# Minibinder design against a Corynebacterium YlxR domain-containing protein

The target is a YlxR domain-containing protein from Corynebacterium.

Target sequence: MSEGTCTSVPSQGPVRTCIASRRTLPVQRLLRCVAVRDGDGADATVRVVPDPRRRLPGRGAWITPTVEAYETAVQRRAFARALHVPADADTQLVLEHIGAAKEKETDY

Starting binder: MLTVKEILKLYKEKGMDYDGFYERFEENYPENAKALEEFRETTQATMAANGVEDAEEAIKLLELN

Predicted starting complex, target first:
């Protein structure tokens, strides 16, 4: 008979909730984004940068790496809410990362 | 209030990835949010001081203190 212990443990590794879709996915399916503050303690210059290697310190915001998810997150101010940063934080690097990844997958 | 060294100990004992540690710490020790921020800042300062771009490498440097 089945000797496997079947617990409803969701996945082998950590899971996170995509800030755009609100679905919980393995971290391998998501792009981690981190807030970076430029300047000497001024809060006026905050950028959200992609952290695909998950190497940067601090709290992460996790998003499905698609343009649709990015646009939803911007529209709903989900980056700001997840990262505890001002709503006008610059998220352009995340979009550029997503776009660059798609171009590499496209044959010439 | 937990210190940076005590947070390092928890990080090693929990055996989770670096980002997941932050989320779990906030859930389990909400009263220590300031200490977690100090840990993040210390990690980032260690990265800058040693020219490393990997937070886990910086944590190893902190451990060798």
């Amino acid at each position: 008979m089945s000797e496997g212990t079947c617990t409803s443990v969701p996945s082998q590794g950590p899971v996170r909730t995509c800030i755009a879709s609100r679905r919980t996915l393995p971290v391998q399916r998501l792009l981690r984004c981190v807030a970076v503050r430029d300047g000497d303690g001024a809060d006026a210059t905050v950028r959200v940068v992609p952290d695909p290697r998950r190497r940067l310190p601090g709290r992460g915001a996790w998003i499905t790496p698609t343009v649709e998810a990015y646009e939803t997150a911007v529209q709903r101010r989900a980056f700001a809410r997840a990262l505890h940063v001002p709503a006008d934080a610059d998220t352009q690097l995340v979009l550029e990362h997503i776009g660059a990844a798609k171009e590499k997958e496209t044959d010439y | 209030m937990l210190t940076v060294k005590e947070i390092l100990k928890l990080y090693k004992e929990k055996g989770m990835d670096y980002d997941g540690f932050y989320e779990r710490f906030e859930e389990n020790y909400p009263e220590n949010a300031k200490a977690l921020e100090e840990f993040r800042e210390t990690t980032q300062a260690t990265m800058a001081a040693n020219g490393v771009e990997d937070a886990e490498e910086a944590i190893k440097l902190l451990e060798l203190n």

All structures and binding outcomes here are computed, not measured.

## Trial 1: L64→A

L64→A, in the binder's fourth helix, is predicted to be harmless. Neither version settles into a reliable position on the target, and the starting binder remains the parent sequence.

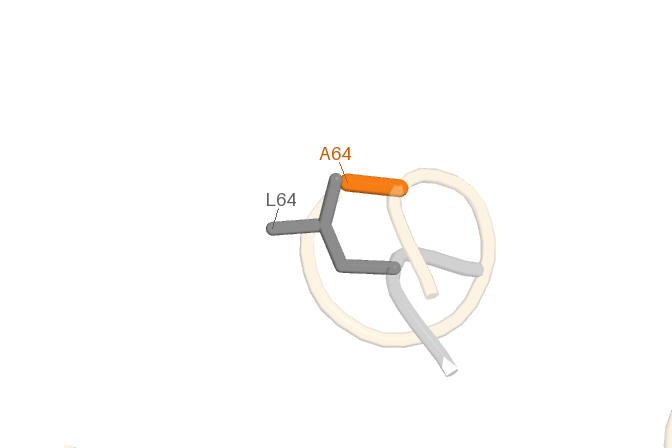
L64→A, with no target residue close enough to draw; close-ups show old side chains in gray, new ones in orange and target residues in blue. In every panel, a dashed line is a polar contact in that particular model; the text follows the consensus of the predictions, so the two can differ.

## Trial 2: Y18→M, G20→E, E23→D, E26→D

These helix 2 edits are predicted to strengthen binding and are carried forward. A defined binding mode appears: M18 rests against target P57, and D26 forms a salt bridge with target R59. E20 and D23 make no lasting contact, though no edit can be credited individually.

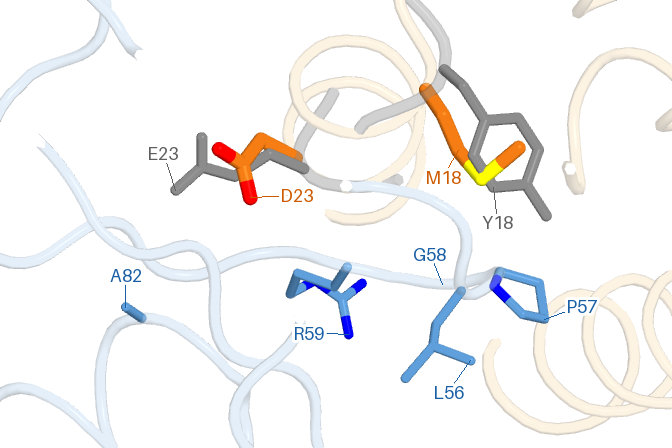
Y18→M and E23→D near target L56, P57, G58 and R59, with the old binder laid onto the new pose.

## Trial 3: D19→M, D23→V, E37→D, R40→Q

Predicted affinity falls sharply with these edits to helices 2 and 3, and the binding mode dissolves. In the parent sequence, D19 pairs with target R32 and hydrogen-bonds to target W62 and the G60 backbone, while E37 pairs with target R37. Methionine cannot reproduce D19's polar network, a plausible cause among four simultaneous changes.

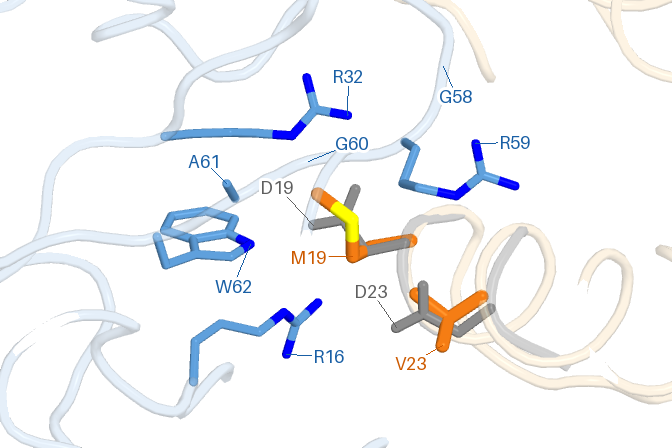
D19→M and D23→V near target R16, R32, G60 and W62, with the variant laid onto the earlier pose.

## Trial 4: E37→Y

E37→Y leaves predicted affinity about level and is not kept. This helix 3 position trades its salt bridge with target R37 for packing against the same arginine, suggesting that the charge pair is replaceable.

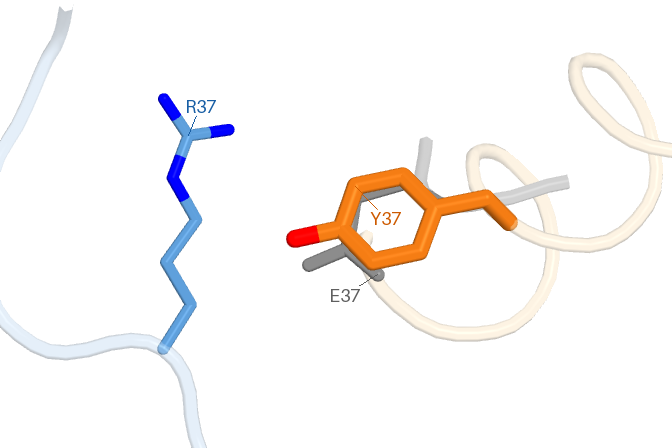
E37→Y beside target R37.

## Trial 5: L36→D

L36→D is predicted to destabilize the complex. The helix 3 leucine only grazes target R59, yet with aspartate the binder has no dependable placement. Contacts do not explain this; leucine may support the binder's own fold.

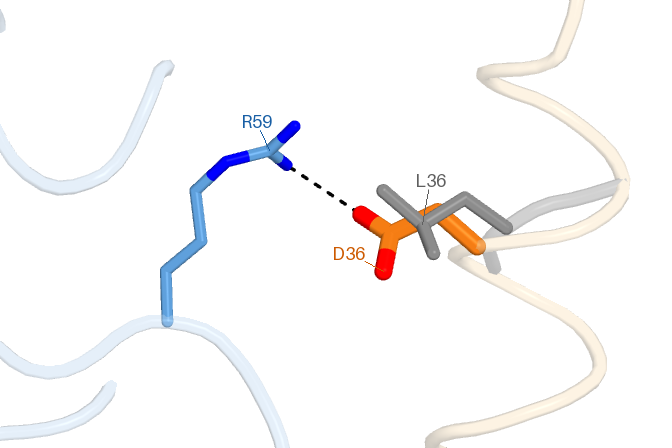
L36→D beside target R59.

## Trial 6: M1→S, R40→T

The modelled interface improves greatly with M1→S and R40→T, giving a new parent sequence. Binder position 1 stays off the target. In helix 3, R40 lies against target P57 and G58 but brings its positive charge close to target R37. Threonine keeps the P57 contact and removes that repulsion, the likelier explanation, although the edits are not separated.

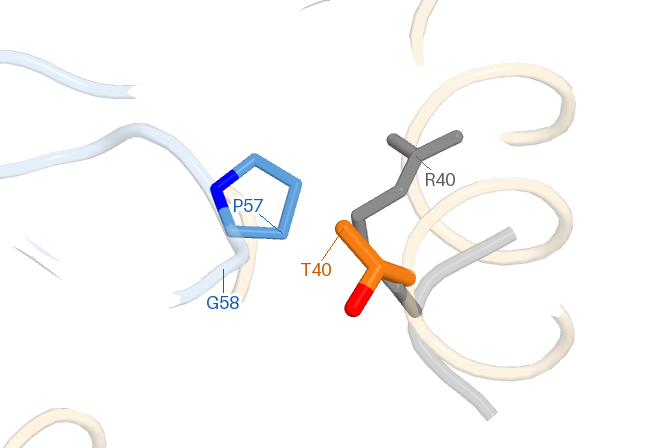
R40→T beside target P57 and G58.

## Trial 7: L36→M, E53→M

L36→M and E53→M are predicted to weaken binding. Like the residues they replace, M36 and the loop's M53 merely brush target R59 and R55, respectively. Binder Q44 even gains a hydrogen bond to the target P57 backbone, so the contacts leave the decline unexplained.

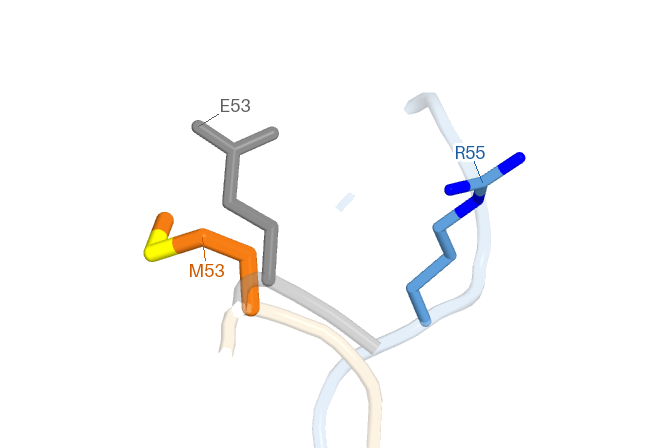
E53→M beside target R55.

## Trial 8: Y22→E, L36→Q, E53→D, A55→K

Together these edits are predicted to be very harmful, despite new salt bridges from E22 to target R32 and D53 to target R55. Q36 stays marginal. K55, in helix 4, adds contacts but brings positive charge near target R32, and position 22 loses its packing on target R59.

Binder D19 and D23 find new partners, while D19 releases target R16 and G60, and M18 leaves target P57. The added charge pairs apparently cannot offset this rearrangement.

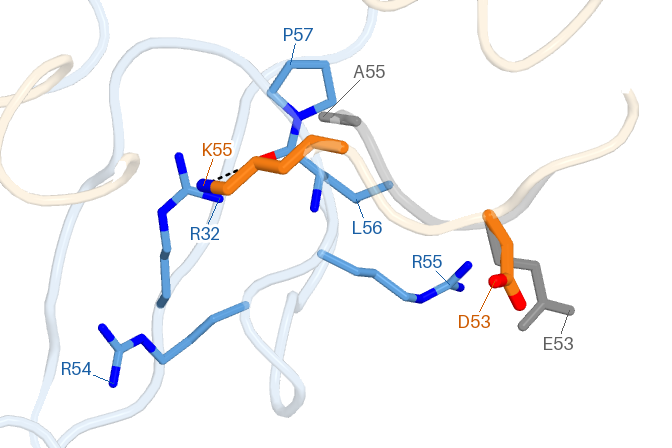
A55→K and E53→D near target R32, R54, R55, L56 and P57.

## Trial 9: D26→L

Predicted affinity falls with D26→L. Leucine barely reaches target R59, the aspartate's salt-bridge partner. Binder D23 takes over that pairing, but E41 loses target R37, suggesting that the acid is better placed at 26.

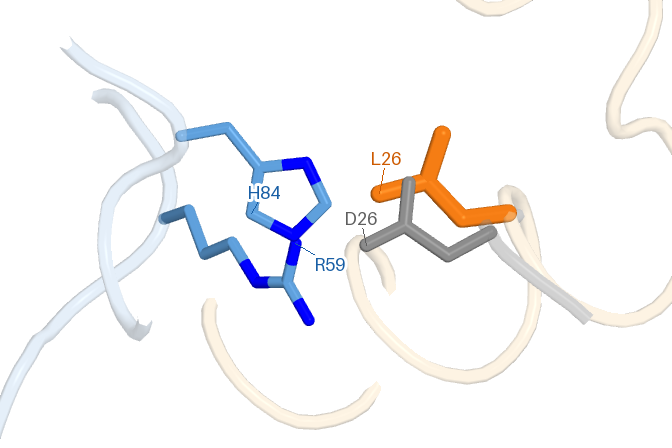
D26→L near target R59 and H84.

## Trial 10: D19→Q, E53→R

D19→Q and E53→R are predicted to destabilize the complex severely. Glutamine retains hydrogen bonding to target G60 and makes one to R32, but gives up the salt bridges with target R16 and R32 and the hydrogen bond to W62. R53 only skims target R55 and L56. Both edits make the binder less negative, which probably suits this arginine-rich site poorly.

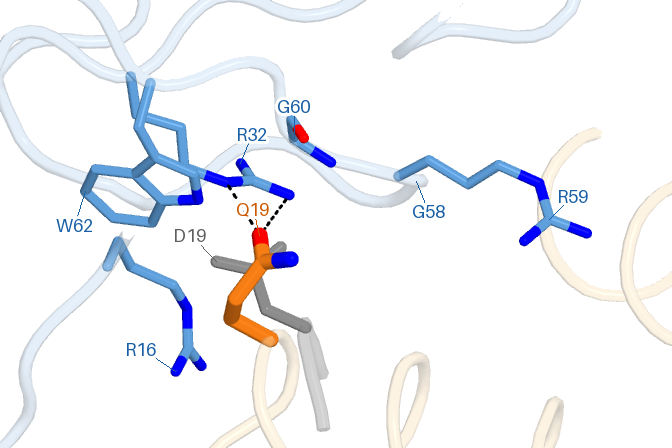
D19→Q among target R16, R32, G60 and W62.

## Trial 11: L2→M, A35→E, E38→L, T46→S

The modelled interface deteriorates markedly with these edits to the N-terminal loop and helix 3. None of the four positions holds a target contact before or after, but binder M18 loses target P57. An indirect effect on helix packing is possible.

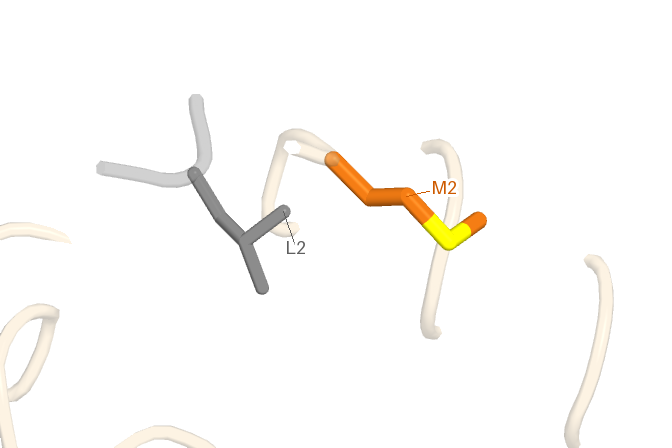
L2→M, with the old binder laid onto the new pose and no target residue close enough to draw.

## Trial 12: D54→T

D54→T is predicted to be helpful and joins the parent sequence. In the loop before helix 4, aspartate barely meets target R55, whereas threonine packs against it. Binder M18 also gains target G58, M47 gains target L56, and Q44 hydrogen-bonds to the target P57 backbone. A closer fit along this target loop seems to outweigh the loss of an unpaired charge.

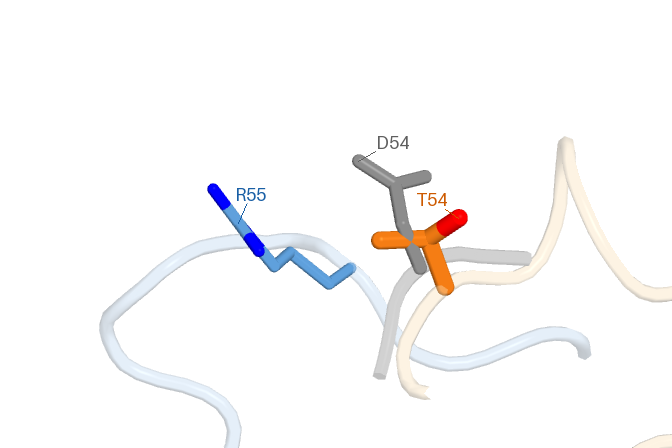
D54→T beside target R55.

## Trial 13: T43→I

T43→I, in helix 3, is predicted to weaken binding. Isoleucine still contacts target P57, but all three contacts just gained by M18, Q44 and M47 disappear. The larger side chain may hold the binder away from the loop.

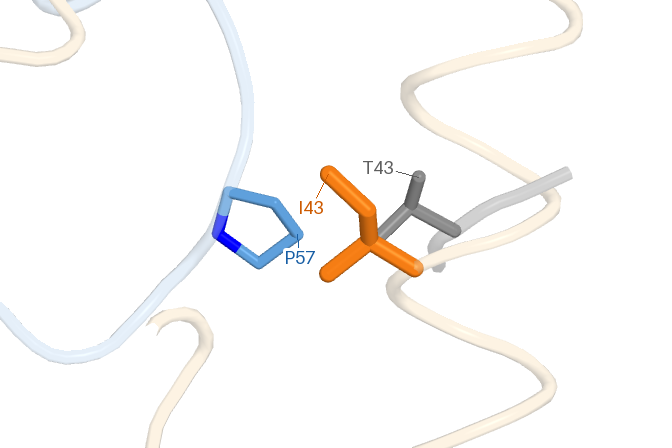
T43→I beside target P57.

## Trial 14: M18→I, Q44→M

M18→I and Q44→M are predicted to be harmful. Isoleucine retains target P57 but loses G58. M44 also retains P57, yet its side chain cannot supply glutamine's hydrogen bonds to the backbone of target A35 and P57. New contacts from binder Y22 to target G58 and T40 to P57 apparently do not compensate.

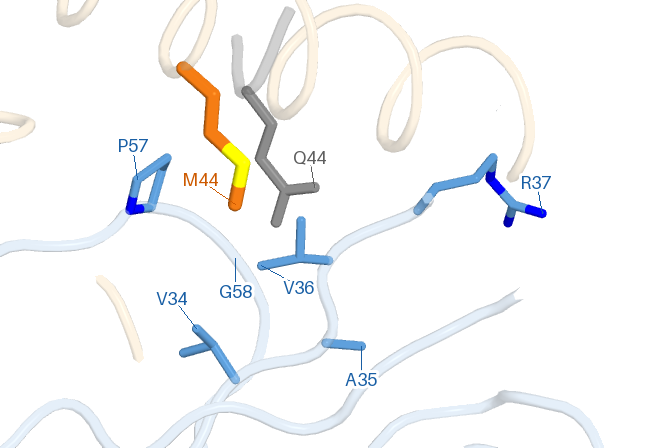
Q44→M near target A35, R37, P57 and G58.

## Trial 15: D17→Q, D19→P, L36→Q, E41→D

Predicted affinity falls steeply with this set, and the binder shifts. Q17 loses the salt bridge to target R16, and the shorter D41 loses the one to target R37. P19 packs against target R54 and W62 with none of aspartate's polar bonds, while Q36 remains peripheral. Binder M18, Y22 and Q44 also shed contacts. Removing so many charge pairs probably matters, though their shares are unknown.

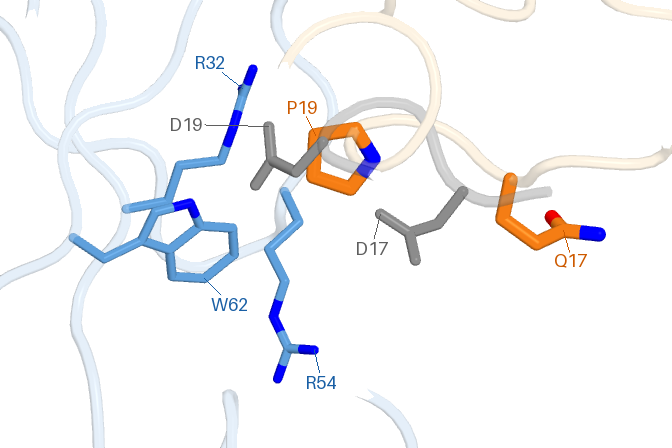
D19→P and D17→Q near target R32, R54 and W62, with the old binder laid onto the new pose.

## Trial 16: L2→M, N28→E

L2→M and N28→E are predicted to weaken binding greatly. Neither the terminal position nor the helix 2 position engages the target. Binder M18 loses target G58 and E37 gains a salt bridge with target R59, changes that hardly account for so large a decline.

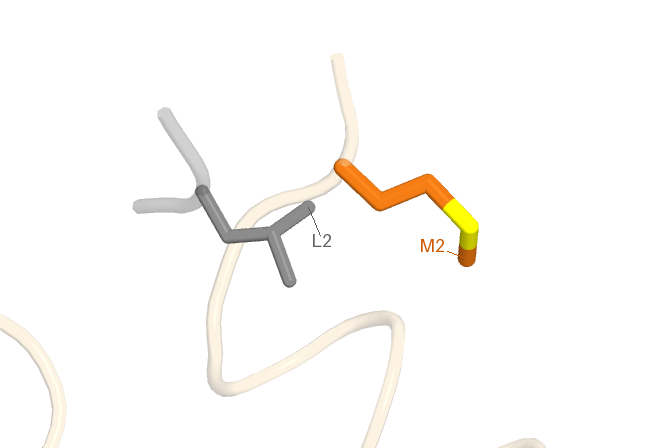
L2→M, with the old binder laid onto the new pose and no target residue near enough to show.

## Trial 17: N65→Q

N65→Q is predicted to be harmless but brings no gain, so the parent sequence stands. The binder's last residue has no persistent target contact with either amide.

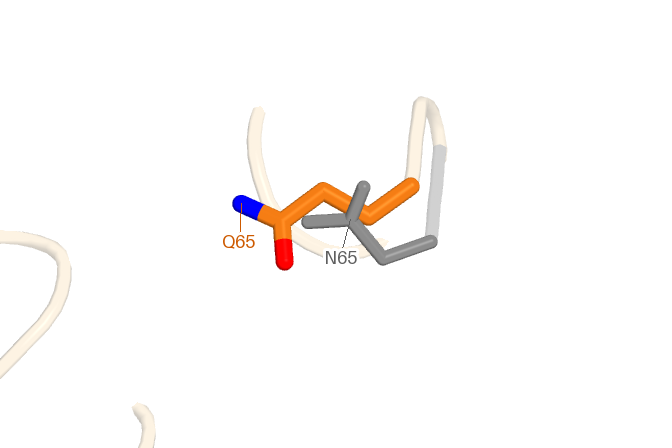
N65→Q, with no target residue close enough to draw.

## Trial 18: A35→E, Q44→M

The modelled interface deteriorates badly with these helix 3 edits. Binder position 35 stays off the target, while M44 again forfeits both backbone hydrogen bonds. M18 loses target P57 and G58, and M47 loses target L56, although E37 gains R59 and T40 gains P57. Both trials containing A35→E detach M18 from P57, hinting at an indirect cost.

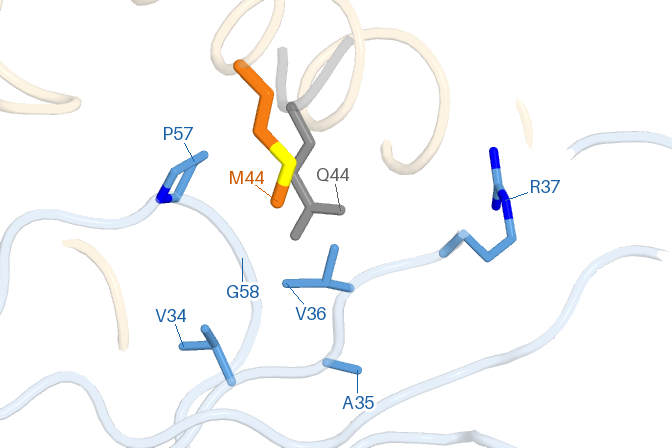
Q44→M beside target A35, R37, P57 and G58.

## What this target wants from a binder

The best design comes from trial 12 and is predicted to bind far better than the start, with a confidently modelled interface. It carries M1→S, Y18→M, G20→E, E23→D, E26→D, R40→T and D54→T.

Final binder: SLTVKEILKLYKEKGMDMDEFYDRFDENYPENAKALEEFTETTQATMAANGVETAEEAIKLLELN

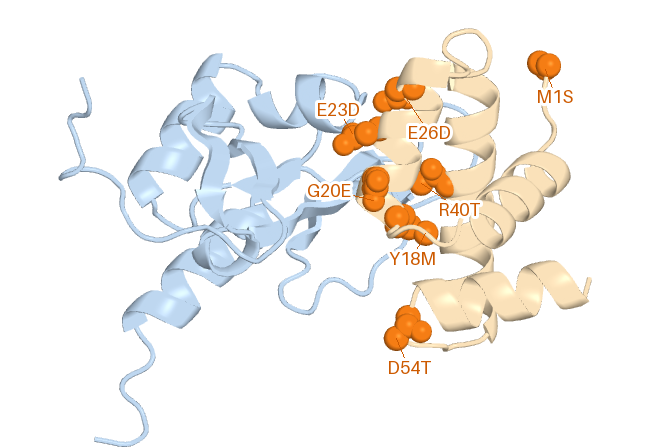
The final complex, with the target pale blue, the binder pale orange and side chains that differ from the start as orange spheres.

The predictions favor acids placed against the target's arginines: binder D17 at R16, D19 between R16 and R32, D26 at R59 and E41 at R37. D19 also hydrogen-bonds to target G60 and W62, and every variant replacing it fares far worse, though always alongside other edits.

They also favor a close, uncharged fit around the target loop from R55 to R59. Binder M18 and M47 supply flexible hydrophobic chains, Y22 an aromatic ring, and T43, T54 and A55 compact side chains, with A55 bonding backbone to backbone with target R55. The amide of binder Q44 anchors the backbone of target A35 and P57.

The predictions argue against positive charge at binder positions 40 and 55, extra bulk at 43, and nonpolar replacements for D19, D26 or Q44. Binder L2, A35 and L36 also seem best left alone despite little or no target contact. An extra salt bridge is not reliably favored, particularly when packing on the target loop is lost.